Scientist: The surface this nanobody covers on its target, a KfrB domain-containing protein from Pseudomonas, is made of several strands with neighbouring loops and short helices. Both chains are numbered sequentially, without antibody numbering.

The target is MKGYLPSVLMKPERSLKICVLNGSRQIEMVIDGQWVCLEVKPEAGLPRGIYQLADAKDPTQTRESAAYSSAIVHVNDRHVWQFSDDGIVKHARSLFKGEPKVGQPYDVSYEGGRGIAVDVPQQERAKHRVHTPESGLSLGR

The starting nanobody is QVQLVESGGGLVQAGGSLRLSCAASGFTFSDESNYWYRQAPGKEREWVAAIILEVGSTEYADSVKGRFTISRDNAKNTVYLQMNSLKPEDTAVYYCYVYLGSQYWGQGTQVTVSA

Predicted complex (target, then binder):
Amino acid sequence: MKGYLPSVLMKPERSLKICVLNGSRQIEMVIDGQWVCLEVKPEAGLPRGIYQLADAKDPTQTRESAAYSSAIVHVNDRHVWQFSDDGIVKHARSLFKGEPKVGQPYDVSYEGGRGIAVDVPQQERAKHRVHTPESGLSLGR
Amino acid sequence: QVQLVESGGGLVQAGGSLRLSCAASGFTFSDESNYWYRQAPGKEREWVAAIILEVGSTEYADSVKGRFTISRDNAKNTVYLQMNSLKPEDTAVYYCYVYLGSQYWGQGTQVTVSA
């Protein structure tokens, strides 16, 4: 057992997870092998859950075409994390021309593992069709 | 097959510098968080430095902050640890590490800092 570091039994040191509960999202980090809450922010419409950012997949690794249409989970200066059908994906921040916001859905696509520039959120692209506040793109899915 | 190979260790006098390298194969460093750990004789392996995607920056253990710098050369798929102002307590085997759903460790490179 001595050959295992604390990070073997949990995510690596300084990894983040996002815990959405009770109207808040907590940003937690591994510090000295333990999860520590760093910040509490508004939930931004994210569903309840625990989102392990260290497990996010990189769409550029497969050289396959792919498309994602779900909400943004987390953003920093270099990357954007987005929900996918089977977990979380991570995108280079440079794909996004604007300021991606947590909770907003975006259409992000890859052709042959190469990401396509993203201008606006999904809702803004559709706003000529539907001019109602919050139910325009929500189909109850 | 994921492999990590450290190099650049050696014997250096206190106050000196060394640069460690970690060459990776089987995955691309630029799309993952990258880590350096170390293990001194008789002690547990401890975290030293990392490039952390989720934070968007480099992070350091308090004991090395200001003296060590982690960096990456994406074209060579290689991560570096520049170690300056070395102290005898920096003596350890230094390990490169990555998490890709499983943990992967290099075999380590010895750093010895003489008084």

Colleague: All the structures and binding effects here are a model's predictions, presumably reasonable but not measured. Each design is compared with the working design, the best one so far.

Scientist: What does Glu54→Trp do in the binder's CDR2?

Colleague: It comes out far behind in the prediction. Glu54 rests against the target's Leu16 and Leu53 and hydrogen-bonds to the backbone of its Ala54, while its own backbone bonds to the target's His74 and Asn76. Tryptophan yields no reliable binding arrangement, perhaps being too bulky for this closely fitted spot.

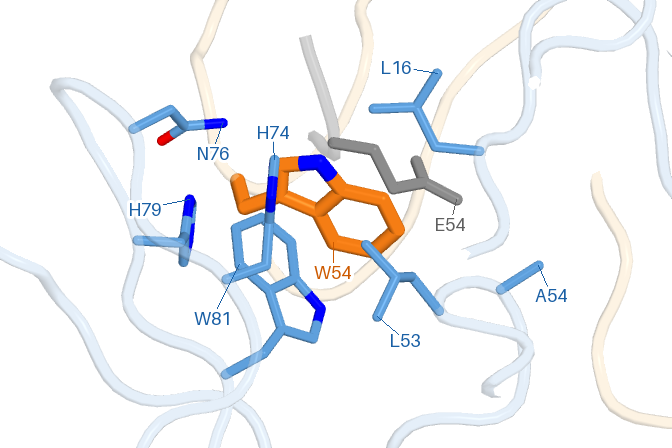
Glu54→Trp near target Leu16, Leu53 and Ala54, with the old side chain gray, the new one orange and target residues blue. Here and below, any dashes link polar atoms that lie close in one sampled model; the text goes by what most predictions agree on, which may be fewer bonds.

Scientist: And Glu32→Leu, in CDR1?

Colleague: That is expected to hurt. Glu32 forms a salt bridge with the target's Lys90, whereas leucine finds no lasting contact. The binder's Tyr35 gains packing against target Glu13, but that apparently cannot replace the charge pair.

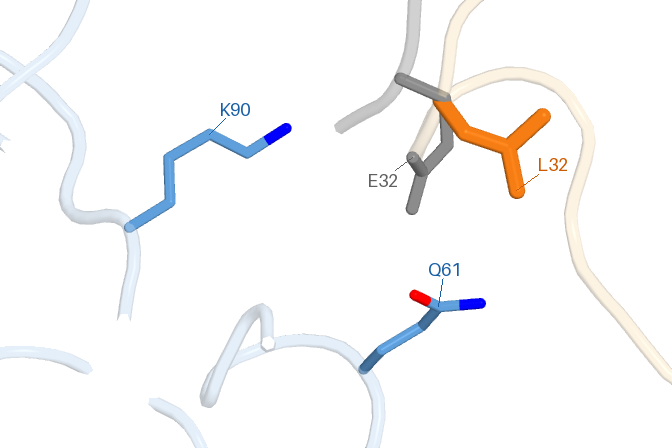
Glu32→Leu with target Gln61 and Lys90.

Scientist: What about Glu54→Phe?

Colleague: The prediction puts it far behind, with no dependable placement of the binder. Like tryptophan, phenylalanine is a rigid ring that cannot copy glutamate's hydrogen bond to the target backbone. Shape, lost polarity or both could be responsible.

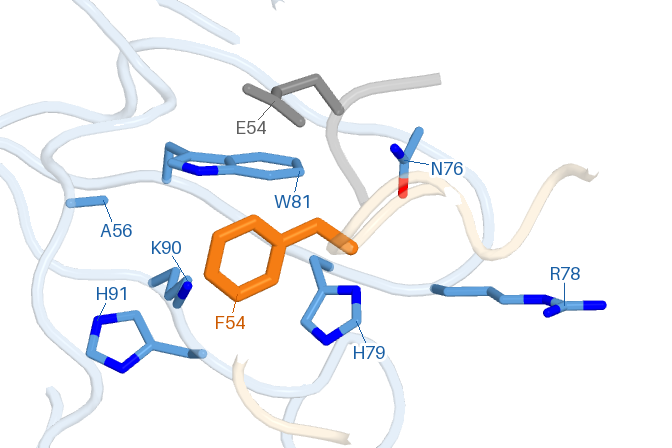
Glu54→Phe with target Asn76, His79, Trp81 and Lys90.

Scientist: How does Asp31→Lys fare in CDR1?

Colleague: It is expected to hurt badly. Asp31 lies against the target's Asp58, a like charge, and its backbone bonds to target Lys90. Reversing the charge looks attractive on paper, yet the model cannot settle on a complex. Possibly a positive charge is unwelcome so near Lys90.

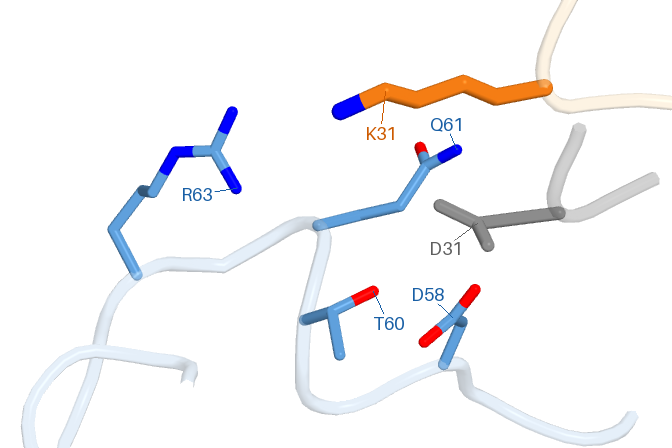
Asp31→Lys with target Asp58, Thr60, Gln61 and Arg63.

Scientist: What happens with Leu53→Ile in CDR2?

Colleague: It comes out ahead in the prediction and becomes the working design. Isoleucine keeps leucine's backbone bond to target Asn76 and its packing on His79 and Lys90, and also reaches Trp81. Branching nearer the backbone may suit that aromatic patch. Elsewhere, the binder's Thr28 and Asp31 gain hydrogen bonds to target Gln61 and His79 respectively, and its Val55 meets target Leu16. Its Tyr35 loses a bond to the target's Glu13 backbone, and its Trp105 leaves target Leu5.

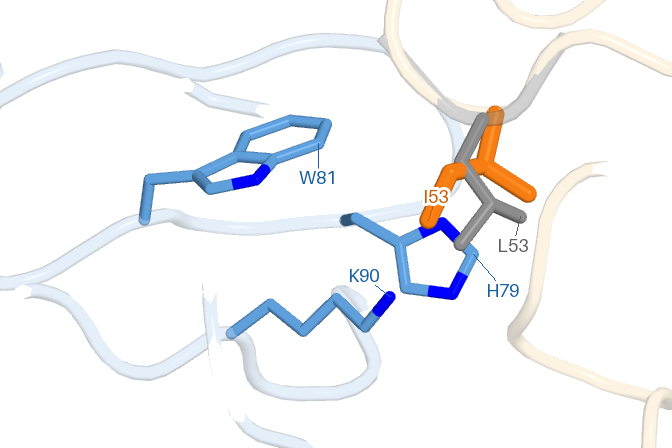
Leu53→Ile with target His79, Trp81 and Lys90.

Scientist: And Thr28→Val, in CDR1?

Colleague: The prediction is about level, so threonine stays. Valine has a similar shape but no hydroxyl, losing the side-chain bond to target Gln61 while keeping the backbone one. The binder's Tyr35 also regains its bond to target Glu13. The hydroxyl seems dispensable.

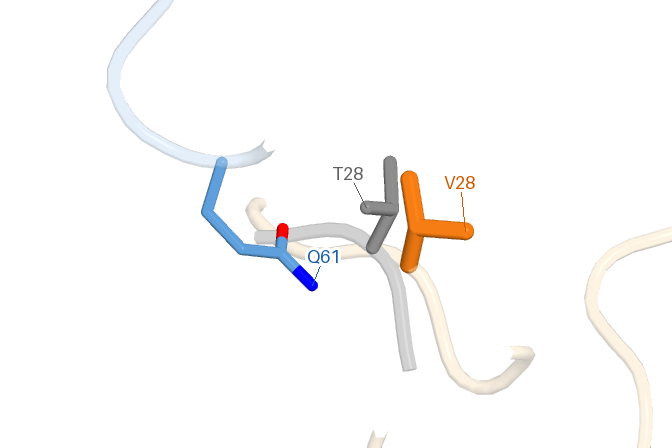
Thr28→Val with target Gln61.

Scientist: What does Glu59→Ala do in CDR2?

Colleague: This design falls far behind in the prediction. Glu59 lies along the target's Arg14 and forms a salt bridge with it. Alanine is too short and uncharged to do either, and no credible complex emerges, suggesting that this pair is an anchor.

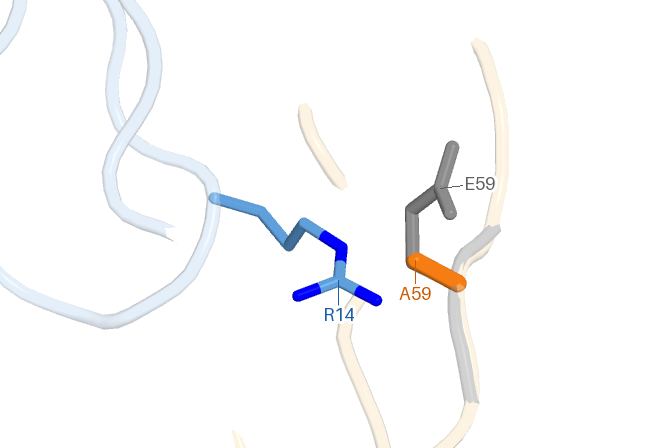
Glu59→Ala with target Arg14.

Scientist: How about Tyr99→Asp, in CDR3?

Colleague: Expect it to hurt a great deal. Tyr99 packs against the target's Lys11, Pro12 and Ala54 and hydrogen-bonds to its Lys11 and Asp55. With aspartate, the binder's position is uncertain. It probably covers too little surface, and would bring a negative charge toward Asp55.

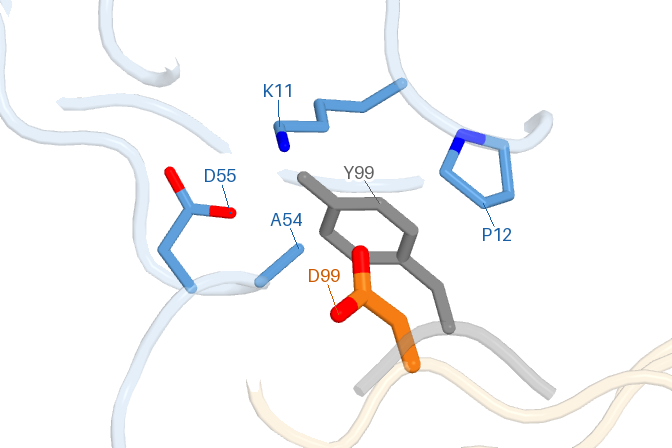
Tyr99→Asp with target Lys11, Pro12, Ala54 and Asp55.

Scientist: And the binder's Ile53→Met?

Colleague: It lands far behind in the prediction. The packing on target His79, Trp81 and Lys90 disappears, along with the bond to Asn76, leaving just a backbone bond to target Arg78. Since leucine and isoleucine both settle here, the site seems to want a branched shape as well as hydrophobicity.

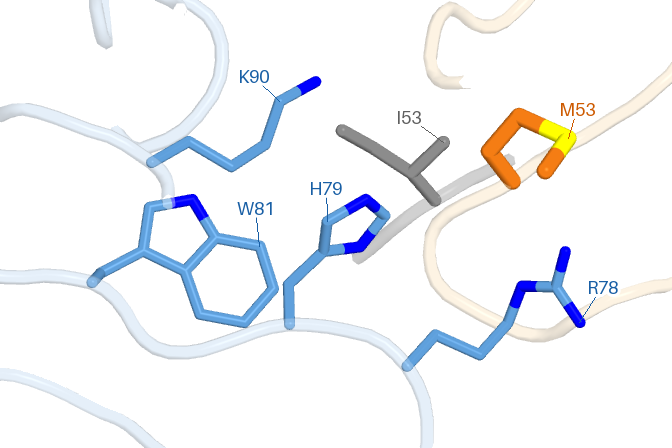
Ile53→Met with target Arg78, His79, Trp81 and Lys90.

Scientist: What about its neighbour, with Ile52→Arg?

Colleague: That mutation is expected to hurt severely. Ile52 offers a nonpolar surface to the target's Arg14. Arginine would put a longer, positive side chain against that positive residue, which may be why no convincing complex forms in the model.

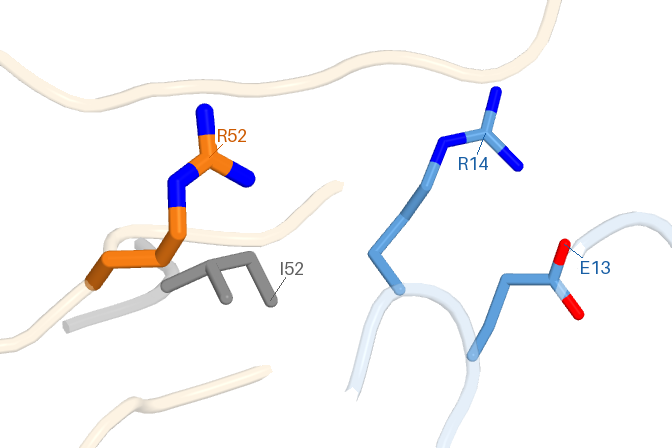
Ile52→Arg with target Glu13 and Arg14.

Scientist: How does Tyr99→Trp compare?

Colleague: It is a predicted tie, and tyrosine stays. Tryptophan still covers target Lys11, Pro12 and Ala54 and bonds to Asp55, dropping only the hydrogen bond to Lys11. Either ring, each with a hydrogen-bond donor, appears to serve.

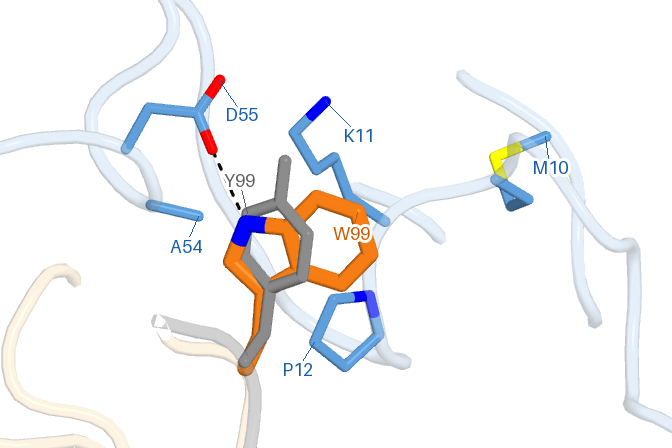
Tyr99→Trp with target Lys11, Pro12, Ala54 and Asp55.

Scientist: And Tyr97→Ile, also in CDR3?

Colleague: It comes out far behind in the prediction. Tyr97 rests on the target's Pro12, and aromatic faces pair well with proline rings. Isoleucine, presumably too short, keeps no stable contact, and the binder's Trp105 also loses its packing on target Pro6.

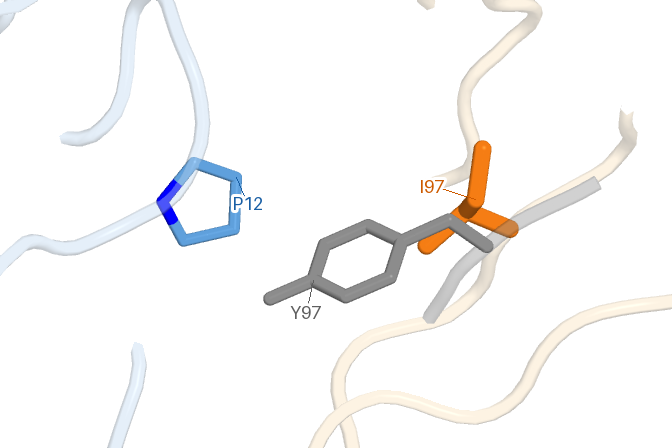
Tyr97→Ile with target Pro12.

Scientist: What does Asp31→Gln do?

Colleague: It is expected to help, and joins Ile53 in the working design. Glutamine keeps the hydrogen bond to target His79 and the backbone bond to Lys90, and now packs against target Asp58 instead of His79. The binder's Val55 loses touch with target Leu16. The likely benefit is removing the repulsion from Asp58 without adding the positive charge that lysine brings.

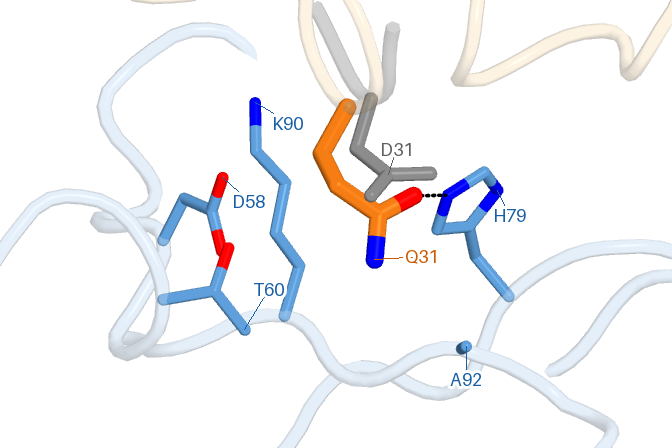
Asp31→Gln with target Asp58, His79, Lys90 and Ala92.

Scientist: How about Val55→Gln, in CDR2?

Colleague: The prediction places it behind. Valine only grazes the target's Arg14, Met29 and Asn76, while glutamine packs on its Leu16 and Met29, and the binder's Tyr35 regains the bond to target Glu13. These added contacts don't explain the loss, though a polar amide may be a poor match for two nonpolar neighbours.

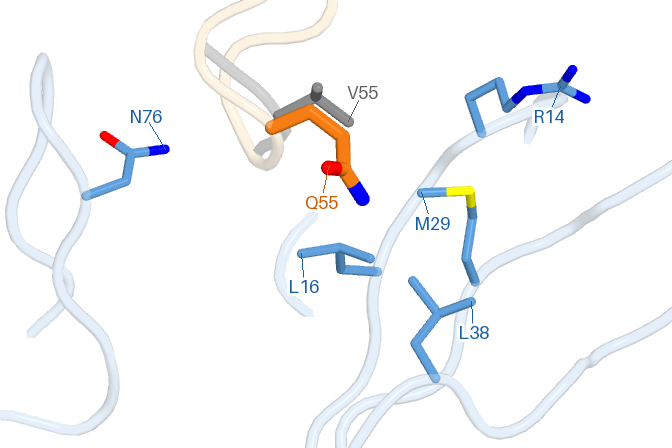
Val55→Gln with target Arg14, Leu16, Met29 and Asn76.

Scientist: And Tyr35→Trp, in CDR1?

Colleague: This one comes out ahead in the prediction and is carried into the working design. Tryptophan keeps the packing on target Pro12 and bonds to the Glu13 backbone, which tyrosine does only in some designs. The binder's Glu54 also regains its backbone bond to target His74, and its Val55 returns to target Leu16. The larger ring may seat the binder more steadily.

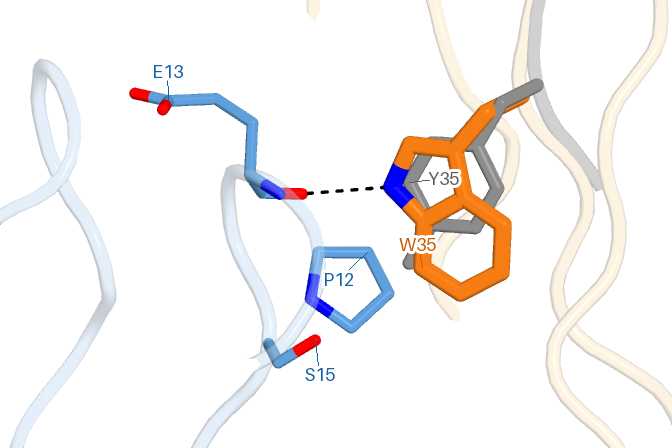
Tyr35→Trp with target Pro12, Glu13 and Ser15.

Scientist: What happens with Tyr99→Arg?

Colleague: It is expected to hurt greatly, and the model finds no trustworthy way to dock the binder. Arginine could in principle pair with target Asp55, but it would sit near Lys11 and lacks a ring to lay on Pro12. With both charges faring poorly and tryptophan tolerated, the site appears to prefer a neutral aromatic.

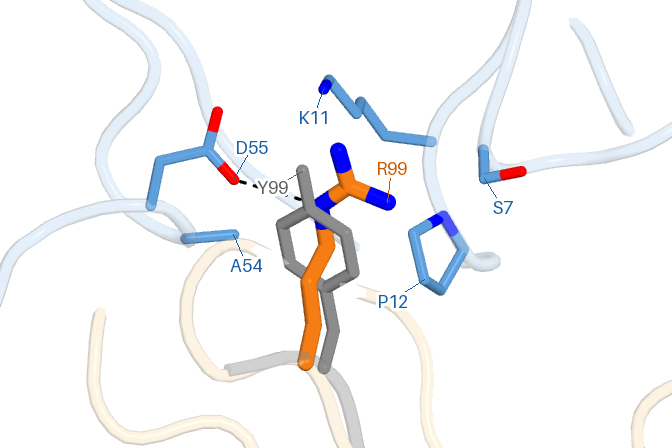
Tyr99→Arg with target Lys11, Pro12, Ala54 and Asp55.

Scientist: And Gly56→Glu, in CDR2?

Colleague: The predicted result is essentially unchanged, so glycine stays. Glycine's backbone bonds to target Arg78. Glutamate instead packs on target Asn76 and Asp77 and bonds to the Asp77 backbone, but sits near that residue's like charge. The binder's Val55 gains contact with target Met29, while its Gln31 and Glu54 lose bonds to the backbones of target Ala92 and Ala54 respectively. Gains and losses seem to cancel.

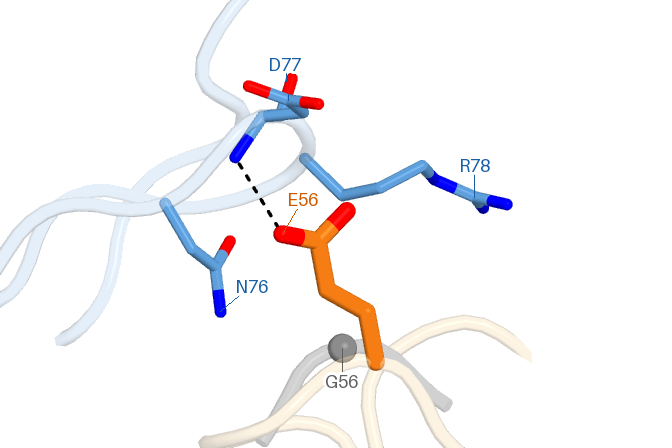
Gly56→Glu with target Asn76, Asp77 and Arg78.

Scientist: Which design is best overall?

Colleague: The one combining Leu53→Ile, Asp31→Gln and Tyr35→Trp. It comes out far ahead of the start in the prediction, with a confidently modelled interface.

Its sequence is QVQLVESGGGLVQAGGSLRLSCAASGFTFSQESNWWYRQAPGKEREWVAAIIIEVGSTEYADSVKGRFTISRDNAKNTVYLQMNSLKPEDTAVYYCYVYLGSQYWGQGTQVTVSA

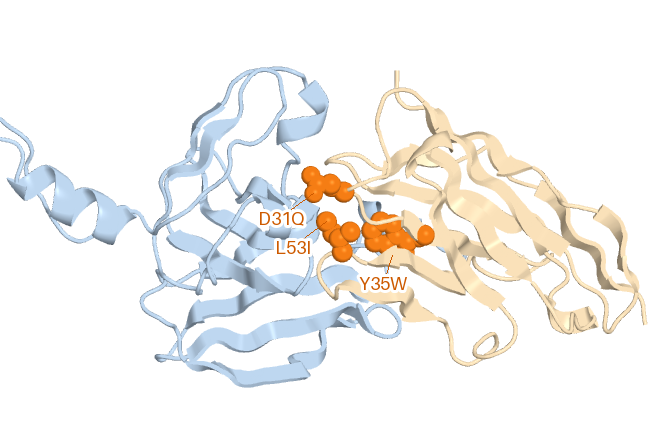
The whole final complex, with the target pale blue, the binder pale orange and the side chains that differ from the start as orange spheres.

Scientist: So what does this target want from a binder?

Colleague: The predictions favor aromatic rings around the target's Pro12: tryptophan at binder position 35, tyrosine at 97, and tyrosine or tryptophan at 99. They favor glutamates at binder positions 32 and 59, pairing with target Lys90 and Arg14 respectively, with the binder's Ile52 also supporting Arg14. In the binder's CDR2, branched Ile53 suits target His79 and Trp81, and Glu54 supplies a slender hydrogen-bonding side chain. Near target Asp58, neutral, polar glutamine is preferred at binder position 31, while positions 28 and 56 tolerate the changes tried.

The predictions argue against breaking either salt bridge, and against a positive charge at binder position 31 or 52, aromatic bulk at 54, methionine at 53, glutamine at 55, or giving up the ring at 97 or 99.